# Design review: a minibinder for the thioesterase YigI

The target is the medium/long-chain acyl-CoA thioesterase YigI from an unclassified member of the Planctomycetota, or possibly one domain of it.

Target sequence: MSPDPAPLSSFNQHLGFEVEDREDGTSLVRLPEGHNLRNELGVVHGGVAMALLDSAMGRTAVRSLEPGARAATVQFSVQFLAPAEGRLTASARVARAGRSIAFMEGECIRDDGVVVARAHGTWAVRRPESA

Starting binder, 64 residues: STTTYEAEEAGVRVRVTVEDDDGDGRPDRVTVDVTVDPDADPDEAGWAMFRAPRRAARAFNVAF

In silico complex, binder last:
Amino acid sequence: MSPDPAPLSSFNQHLGFEVEDREDGTSLVRLPEGHNLRNELGVVHGGVAMALLDSAMGRTAVRSLEPGARAATVQFSVQFLAPAEGRLTASARVARAGRSIAFMEGECIRDDGVVVARAHGTWAVRRPESA
Amino acid sequence: STTTYEAEEAGVRVRVTVEDDDGDGRPDRVTVDVTVDPDADPDEAGWAMFRAPRRAARAFNVAF
Repeated sequence: MSPDPAPLSSFNQHLGFEVEDREDGTSLVRLPEGHNLRNELGVVHGGVAMALLDSAMGRTAVRSLEPGARAATVQFSVQFLAPAEGRLTASARVARAGRSIAFMEGECIRDDGVVVARAHGTWAVRRPESA
Repeated sequence: STTTYEAEEAGVRVRVTVEDDDGDGRPDRVTVDVTVDPDADPDEAGWAMFRAPRRAARAFNVAF
């Protein structure tokens, strides 16, 4: 059995993000309905979509690696495509796995199927040393 | 026109690029580029990623 996945960071927990770890090795990260992370115009703050994407890509990157390996965000770019409303789901995939770098892609989508944002970037891979 | 805003917090650097081709005050494209220092604390970096783009660009916050 694989080790239990790491819990979300305290930041993600404060925002009320929920995680679904899928059997194909990817993870979905969601902002559930009923949140109060709206700006003055009644739309979700853009920073929320970025946080969802960073979490989904990072968690998926770690899960794509051998047990004990870690992945840390190096950089990513986000294009914002539509207003964030309601429940949001971020998903991610490994675009390319190198020895020291994982190249990740992600999407943040509303329940109605509208893509709010797309992202791509790199995560640094750290592997445990042999004792 | 293209406007770029930059901010840094807790080892997280962001650059917000706003493109407004018609000059009508409504952006046609908003891109945020994020770079994270290797030494940044993960929890503080998470908060910075949430806050810094908003601080970098008022137009970004209004659109999102």

All structures and effects on binding here are computed, not measured, and reflect how a predictive model judges the interface.

The binder's third strand, from V30 to V36, pairs backbone to backbone with target V74, F76, V78 and F80. Its helix, from D43 to R54, lies across a surface that includes target F11, H45 and M50, and its tail reaches target N39 and L41. Every swap below is in the binder.

## The helix face and the tail

Step 1 makes R29K, T31I, D43R and F50L. R29 and T31 graze target Q79, D43 hydrogen-bonds to target S10, and F50 rests against target F11, H45, G47 and V48. The set is predicted to be harmless, and the starting design stays. R43 has no stable partner and L50 keeps only target F11, but I31 and V34 gain packing with target Q79 and M50, respectively, which may compensate.

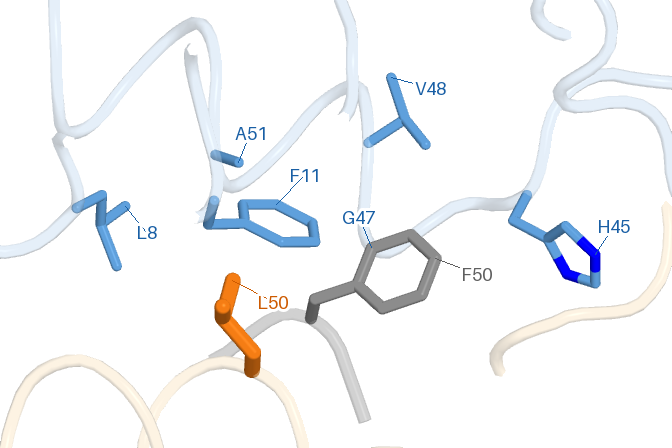
F50L near target F11, H45, G47 and V48, with the old side chain gray, the new one orange and target residues blue. Only one of the repeated predictions is pictured each time, with dashes for its possible hydrogen bonds; the discussion ignores those that don't recur across predictions.

Step 2 combines V36L, F50M, R54L and F64Y. V36 touches target T73, F50 covers the target F11 patch, R54 forms a salt bridge with target E40, and F64 contacts target N39, G46 and F80. Expected binding is about the same, so nothing is kept. L36 and M50 preserve most of the nonpolar packing, while Y64 loosens and the salt bridge goes, suggesting that this charge pair is dispensable.

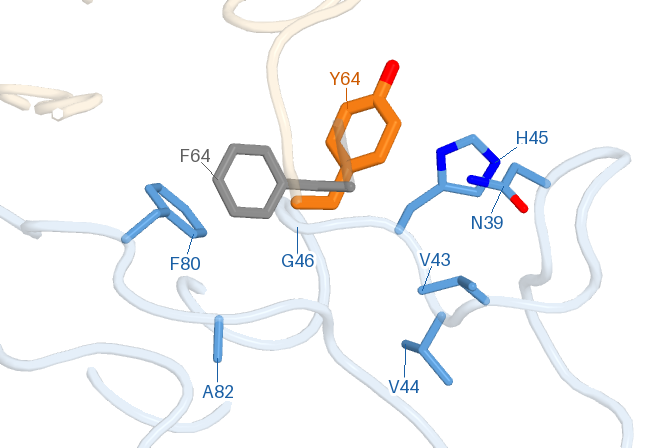
F64Y beside target N39, G46 and F80.

Step 3 tries V30K, D33Y, F60A and F64K. V30 and F64 lie against target F80, D33 hydrogen-bonds to target S77, and F60 has no lasting target contact. The result is expected to be a weaker binder. K30 keeps its contacts, Y33 trades the hydrogen bond for packing, and K64 disengages. Charge near a phenyl ring may be unwelcome, though no single swap can be blamed.

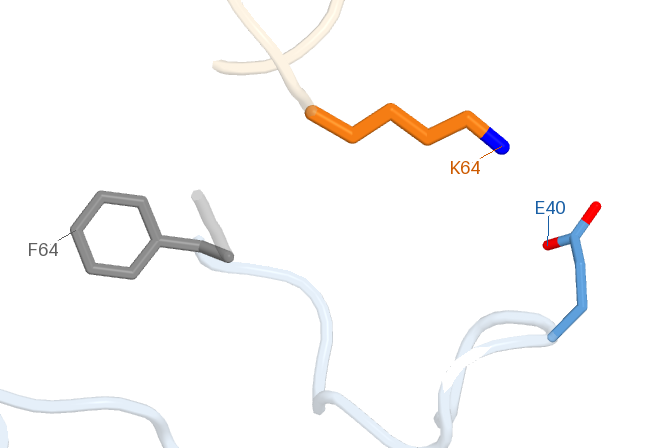
F64K with target E40, the old binder overlaid on the new pose.

## The middle of the interface

Step 4 brings T31L, G46F and M49H. T31 skims the target strand, binder G46 brushes target F11, and M49 sits against target D54 and F76. These swaps are predicted to be very harmful. L31 changes little, but F46 reaches target F11, M50, A51, D54 and F76, H49 loses contact, and the binder shifts. The new ring plausibly competes for the space methionine filled.

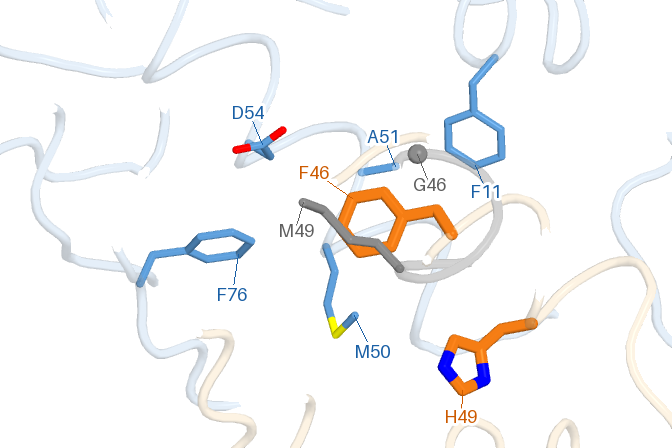
G46F and M49H among target F11, M50, D54 and F76, the old binder overlaid on the new pose.

In step 5 the swaps are V32K, M49S, F50V and V62L. V32 touches target M50 and F80, M49 and F50 cover the target F76 and F11 patches, and V62 meets target L41. A far weaker binder is expected. The model finds no reliable placement, so new contacts cannot be read. Burying a lysine while shrinking two hydrophobic side chains is a likely cause.

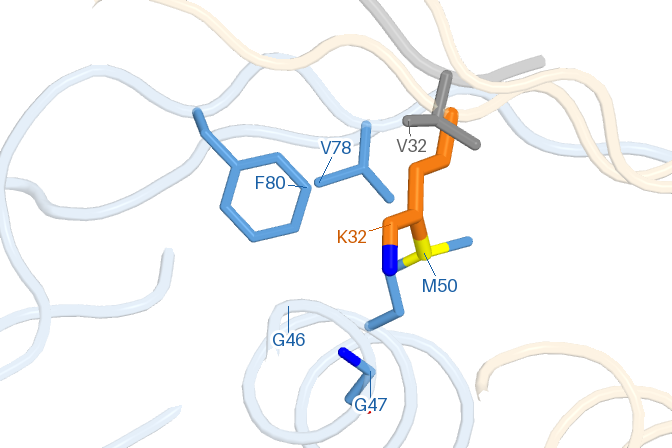
V32K with target M50, V78 and F80.

## Along the helix

Step 6 makes T35M, W47T and R54H. T35 grazes target V74 and Q75, W47 leans on target F11 and H14, and R54 contacts target E40 and H45. The combination is predicted to be harmless but is not kept. M35 stays peripheral, T47 retains target F11, and H54 has no steady partner. Neither original helix side chain seems essential here.

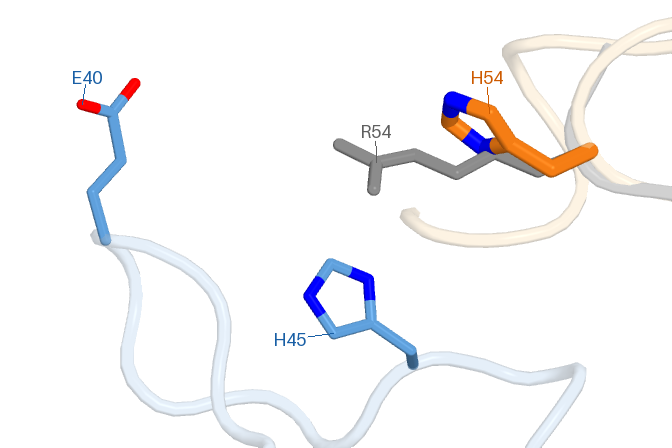
R54H near target E40 and H45.

Step 7 introduces V36W, G46Y, R54Y and F64S, at positions next to target T73, F11, E40 and F80, respectively. Predicted binding hardly moves, and the starting design stands. W36 keeps its contacts, Y54 and S64 largely let go, and Y46 packs against target F11 while hydrogen-bonding to target D54 and S55. A ring at 46 can therefore fit, so the predicted loss in step 4 may owe more to M49H or to the missing hydroxyl.

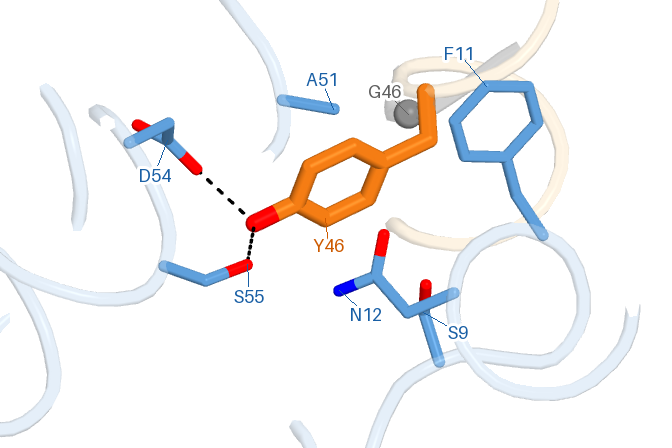
G46Y among target S9, F11, D54 and S55.

## The paired strand

Step 8 applies D33G, V34A and V36A. D33 bonds to target S77, while the valines rest on target F76 and T73. This is predicted to be harmful. Backbone pairing survives and A34 still meets target F76, but the contacts with target S77 and T73 fade. Glycine and alanine favor strands less than valine does, which may add to the cost.

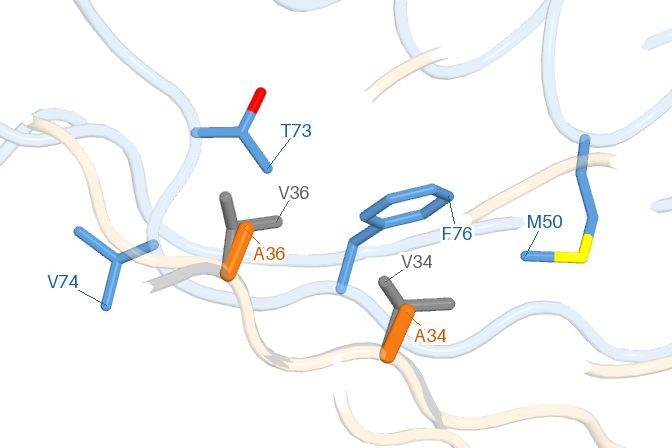
V34A and V36A opposite target T73, V74 and F76.

Step 9 tests V32L, D33N, R54Q and F64Y. V32 touches target M50 and F80, D33 bonds to target S77, R54 pairs with target E40, and F64 also meets target F80. The variant is expected to bind about as well and is set aside. L32 and N33 reproduce the old contacts, whereas Q54 and Y64 mostly withdraw. The strand appears to accept conservative swaps.

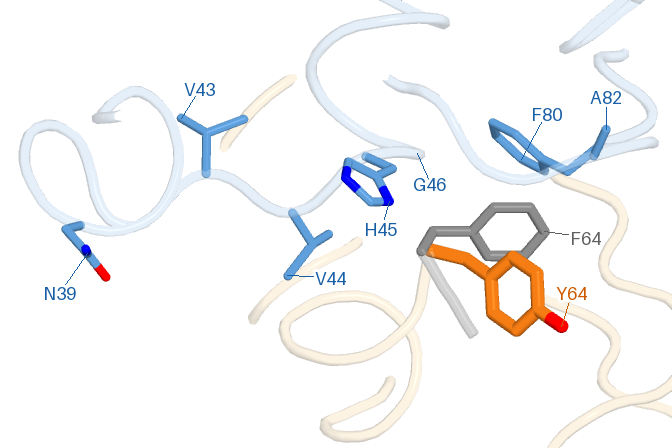
F64Y near target H45, G46 and F80.

## The helix and tail by the target loops

Step 10 groups D43E, W47F, F50L and F64S. D43 bonds to target S10, W47 and F50 share target F11, and F64 lies on target G46 and F80. These are predicted to be harmless, and none carries forward. E43 and F47 keep their partners, L50 touches target F11, L15 and V43, and S64 still meets target F80. Preserving the helix's chemistry probably explains the tolerance.

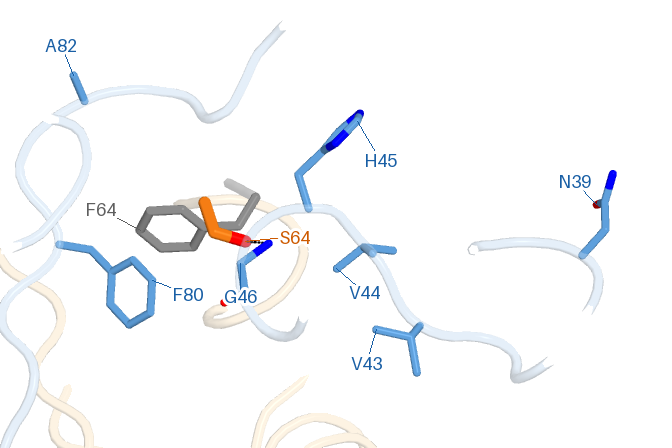
F64S beside target N39, G46 and F80.

Step 11 makes M49Q, V62I and F64E. M49 contacts target D54 and F76, V62 touches target L41, and F64 touches target F80. A weaker binder is expected. Q49 holds only target F76, I62 moves to target F80, and E64 finds no stable contact. Since position 64 has tolerated other swaps, a polar amide in methionine's place is a reasonable suspect, though the new charge could contribute.

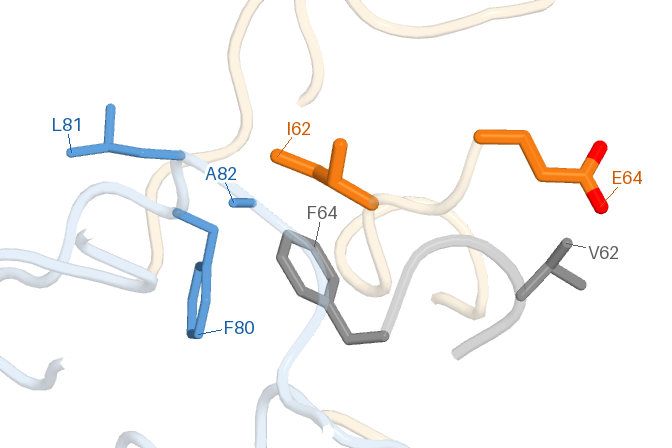
F64E and V62I near target F80, L81 and A82, the old binder overlaid on the new pose.

Step 12 combines P53V, R54D and V62G. P53 rests on target M50, R54 contacts target E40 and H45, and V62 meets target L41. The set is predicted to be helpful, and all three swaps enter the best design so far. V53 covers target G46, G47 and M50, binder D54 hydrogen-bonds to target H45, and the G62 backbone bonds to target N39. Replacing proline may steady the helix while adding packing, but its share is not isolated.

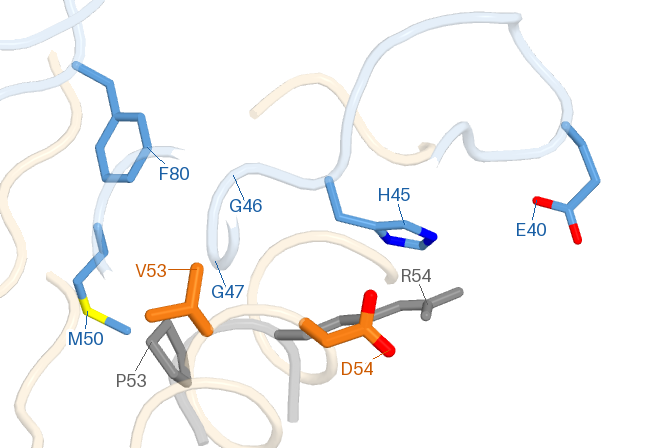
P53V and R54D with target E40, H45, G46, G47 and M50.

## The hydrophobic faces of strand and helix

On this new base, step 13 tries V30L, V34S and W47Q. The valines lie against target F80 and F76, and W47 against target F11 and H14. The swaps are predicted to be very harmful. L30 loses its backbone bond, S34 loses its packing, and Q47 keeps only target F11. Because W47T was tolerated earlier, the strand changes seem the likelier cause.

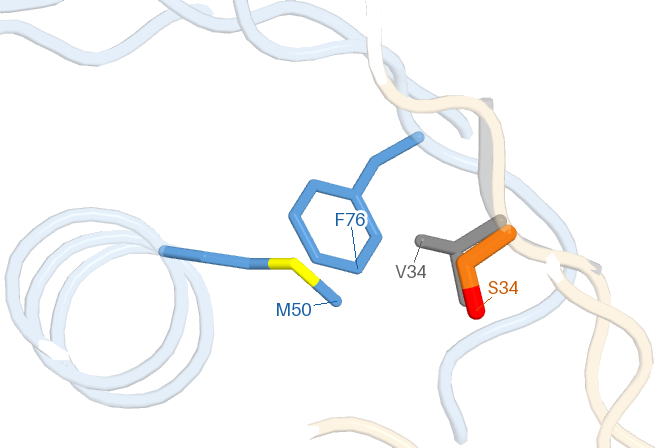
V34S beside target M50 and F76.

Step 14 brings D43N, G46A, F50K and F64Y. D43 bonds to the backbone of target S10 and F11, binder G46 and F50 adjoin target F11, and F64 touches target F80. This is expected to be a weaker binder than the best design so far. N43, A46 and Y64 stay engaged, but K50 gives up target H45 and V48, and binder D54 loses its hydrogen bond. Lysine's charge probably sits poorly beside target F11 and L15.

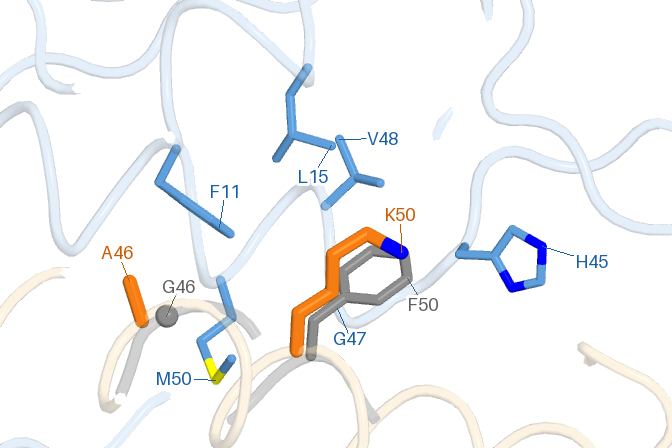
F50K and G46A among target F11, L15, H45 and G47.

Step 15 applies V32Y, V36Q and D43N. V32 touches target F80, V36 touches target T73, and D43 bonds to target S10 and F11. The prediction is a much weaker binder. Those partners remain and Y32 adds target M50, while binder P38 loses a backbone bond to target R126. The contacts do not explain so large a drop; tyrosine may simply be too bulky here.

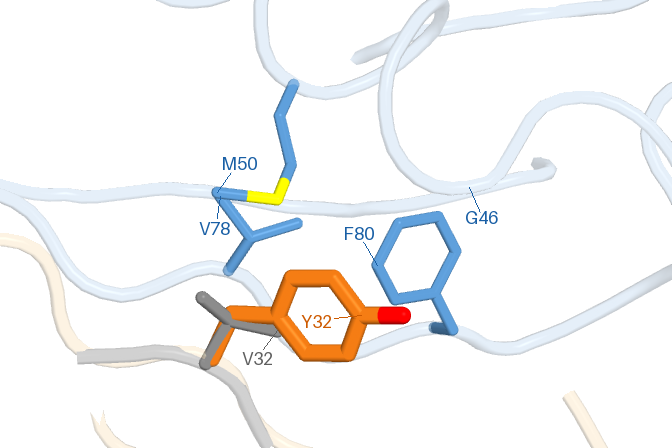
V32Y near target M50, V78 and F80.

Step 16 makes V32A, G46S, F50Y and F60H. V32 meets target F80, binder G46 brushes target F11, F50 covers target F11, H45, G47 and V48, and F60 has no steady partner. Together they are predicted to be helpful, and all are kept. A32 retains its contacts, S46 settles against target F11, and H60 stays free. Y50 adds target L15 and a hydrogen bond to target H45, replacing the one from binder D54. A ring that both packs and bonds may explain the gain, though the swaps are not separated.

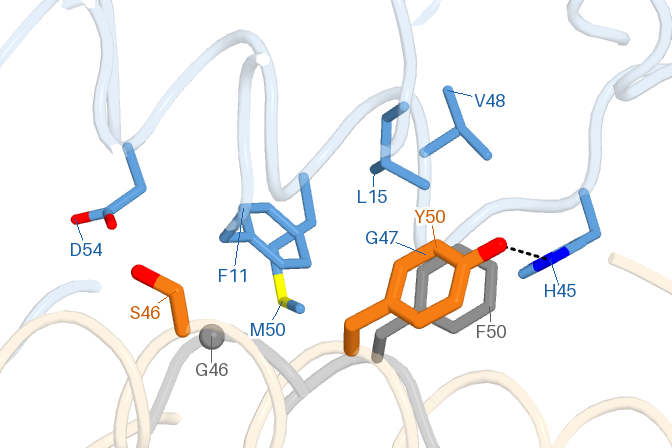
F50Y and G46S among target F11, L15, H45 and V48.

## The whole interface

The best design overall carries V32A, G46S, F50Y, P53V, R54D, F60H and V62G. It is expected to be a far stronger binder than the start, and its interface is modelled with confidence.

Final sequence: STTTYEAEEAGVRVRVTVEDDDGDGRPDRVTADVTVDPDADPDEASWAMYRAVDRAARAHNGAF

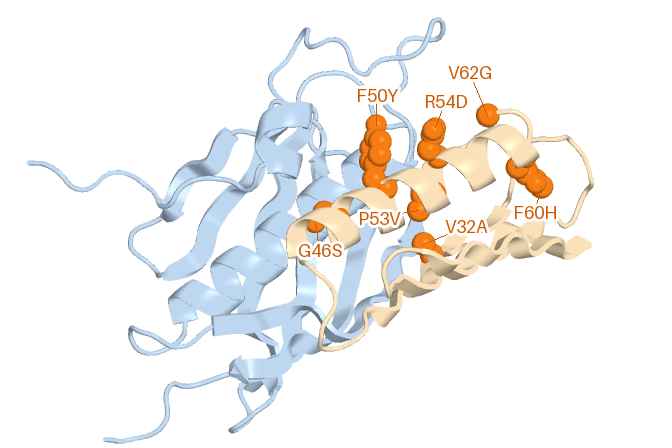
The final complex, with the target pale blue, the binder pale orange and side chains that differ from the start as orange spheres.

The predictions favor a binder strand paired along target V74 to F80, with nonpolar side chains facing the target: valines at binder positions 30 and 34, and alanine, valine or leucine at 32. Position 36 accepts larger hydrophobic residues, and aspartate or asparagine at 33 can bond to target S77.

On the binder helix, they favor methionine at 49 against target F76, tyrosine at 50 between target F11 and H45, and valine rather than proline at 53 over target G46, G47 and M50. Serine suits 46, while positions 43, 47, 54 and 64 tolerate varied side chains.

Predicted losses accompany lysine at 30, 32 or 50, tyrosine at 32, a smaller residue at 34, and every polar replacement tried for M49. Each came with other swaps, so these are inferences, but they argue against placing charge on the hydrophobic surface, crowding position 32 or thinning the packing on target F76.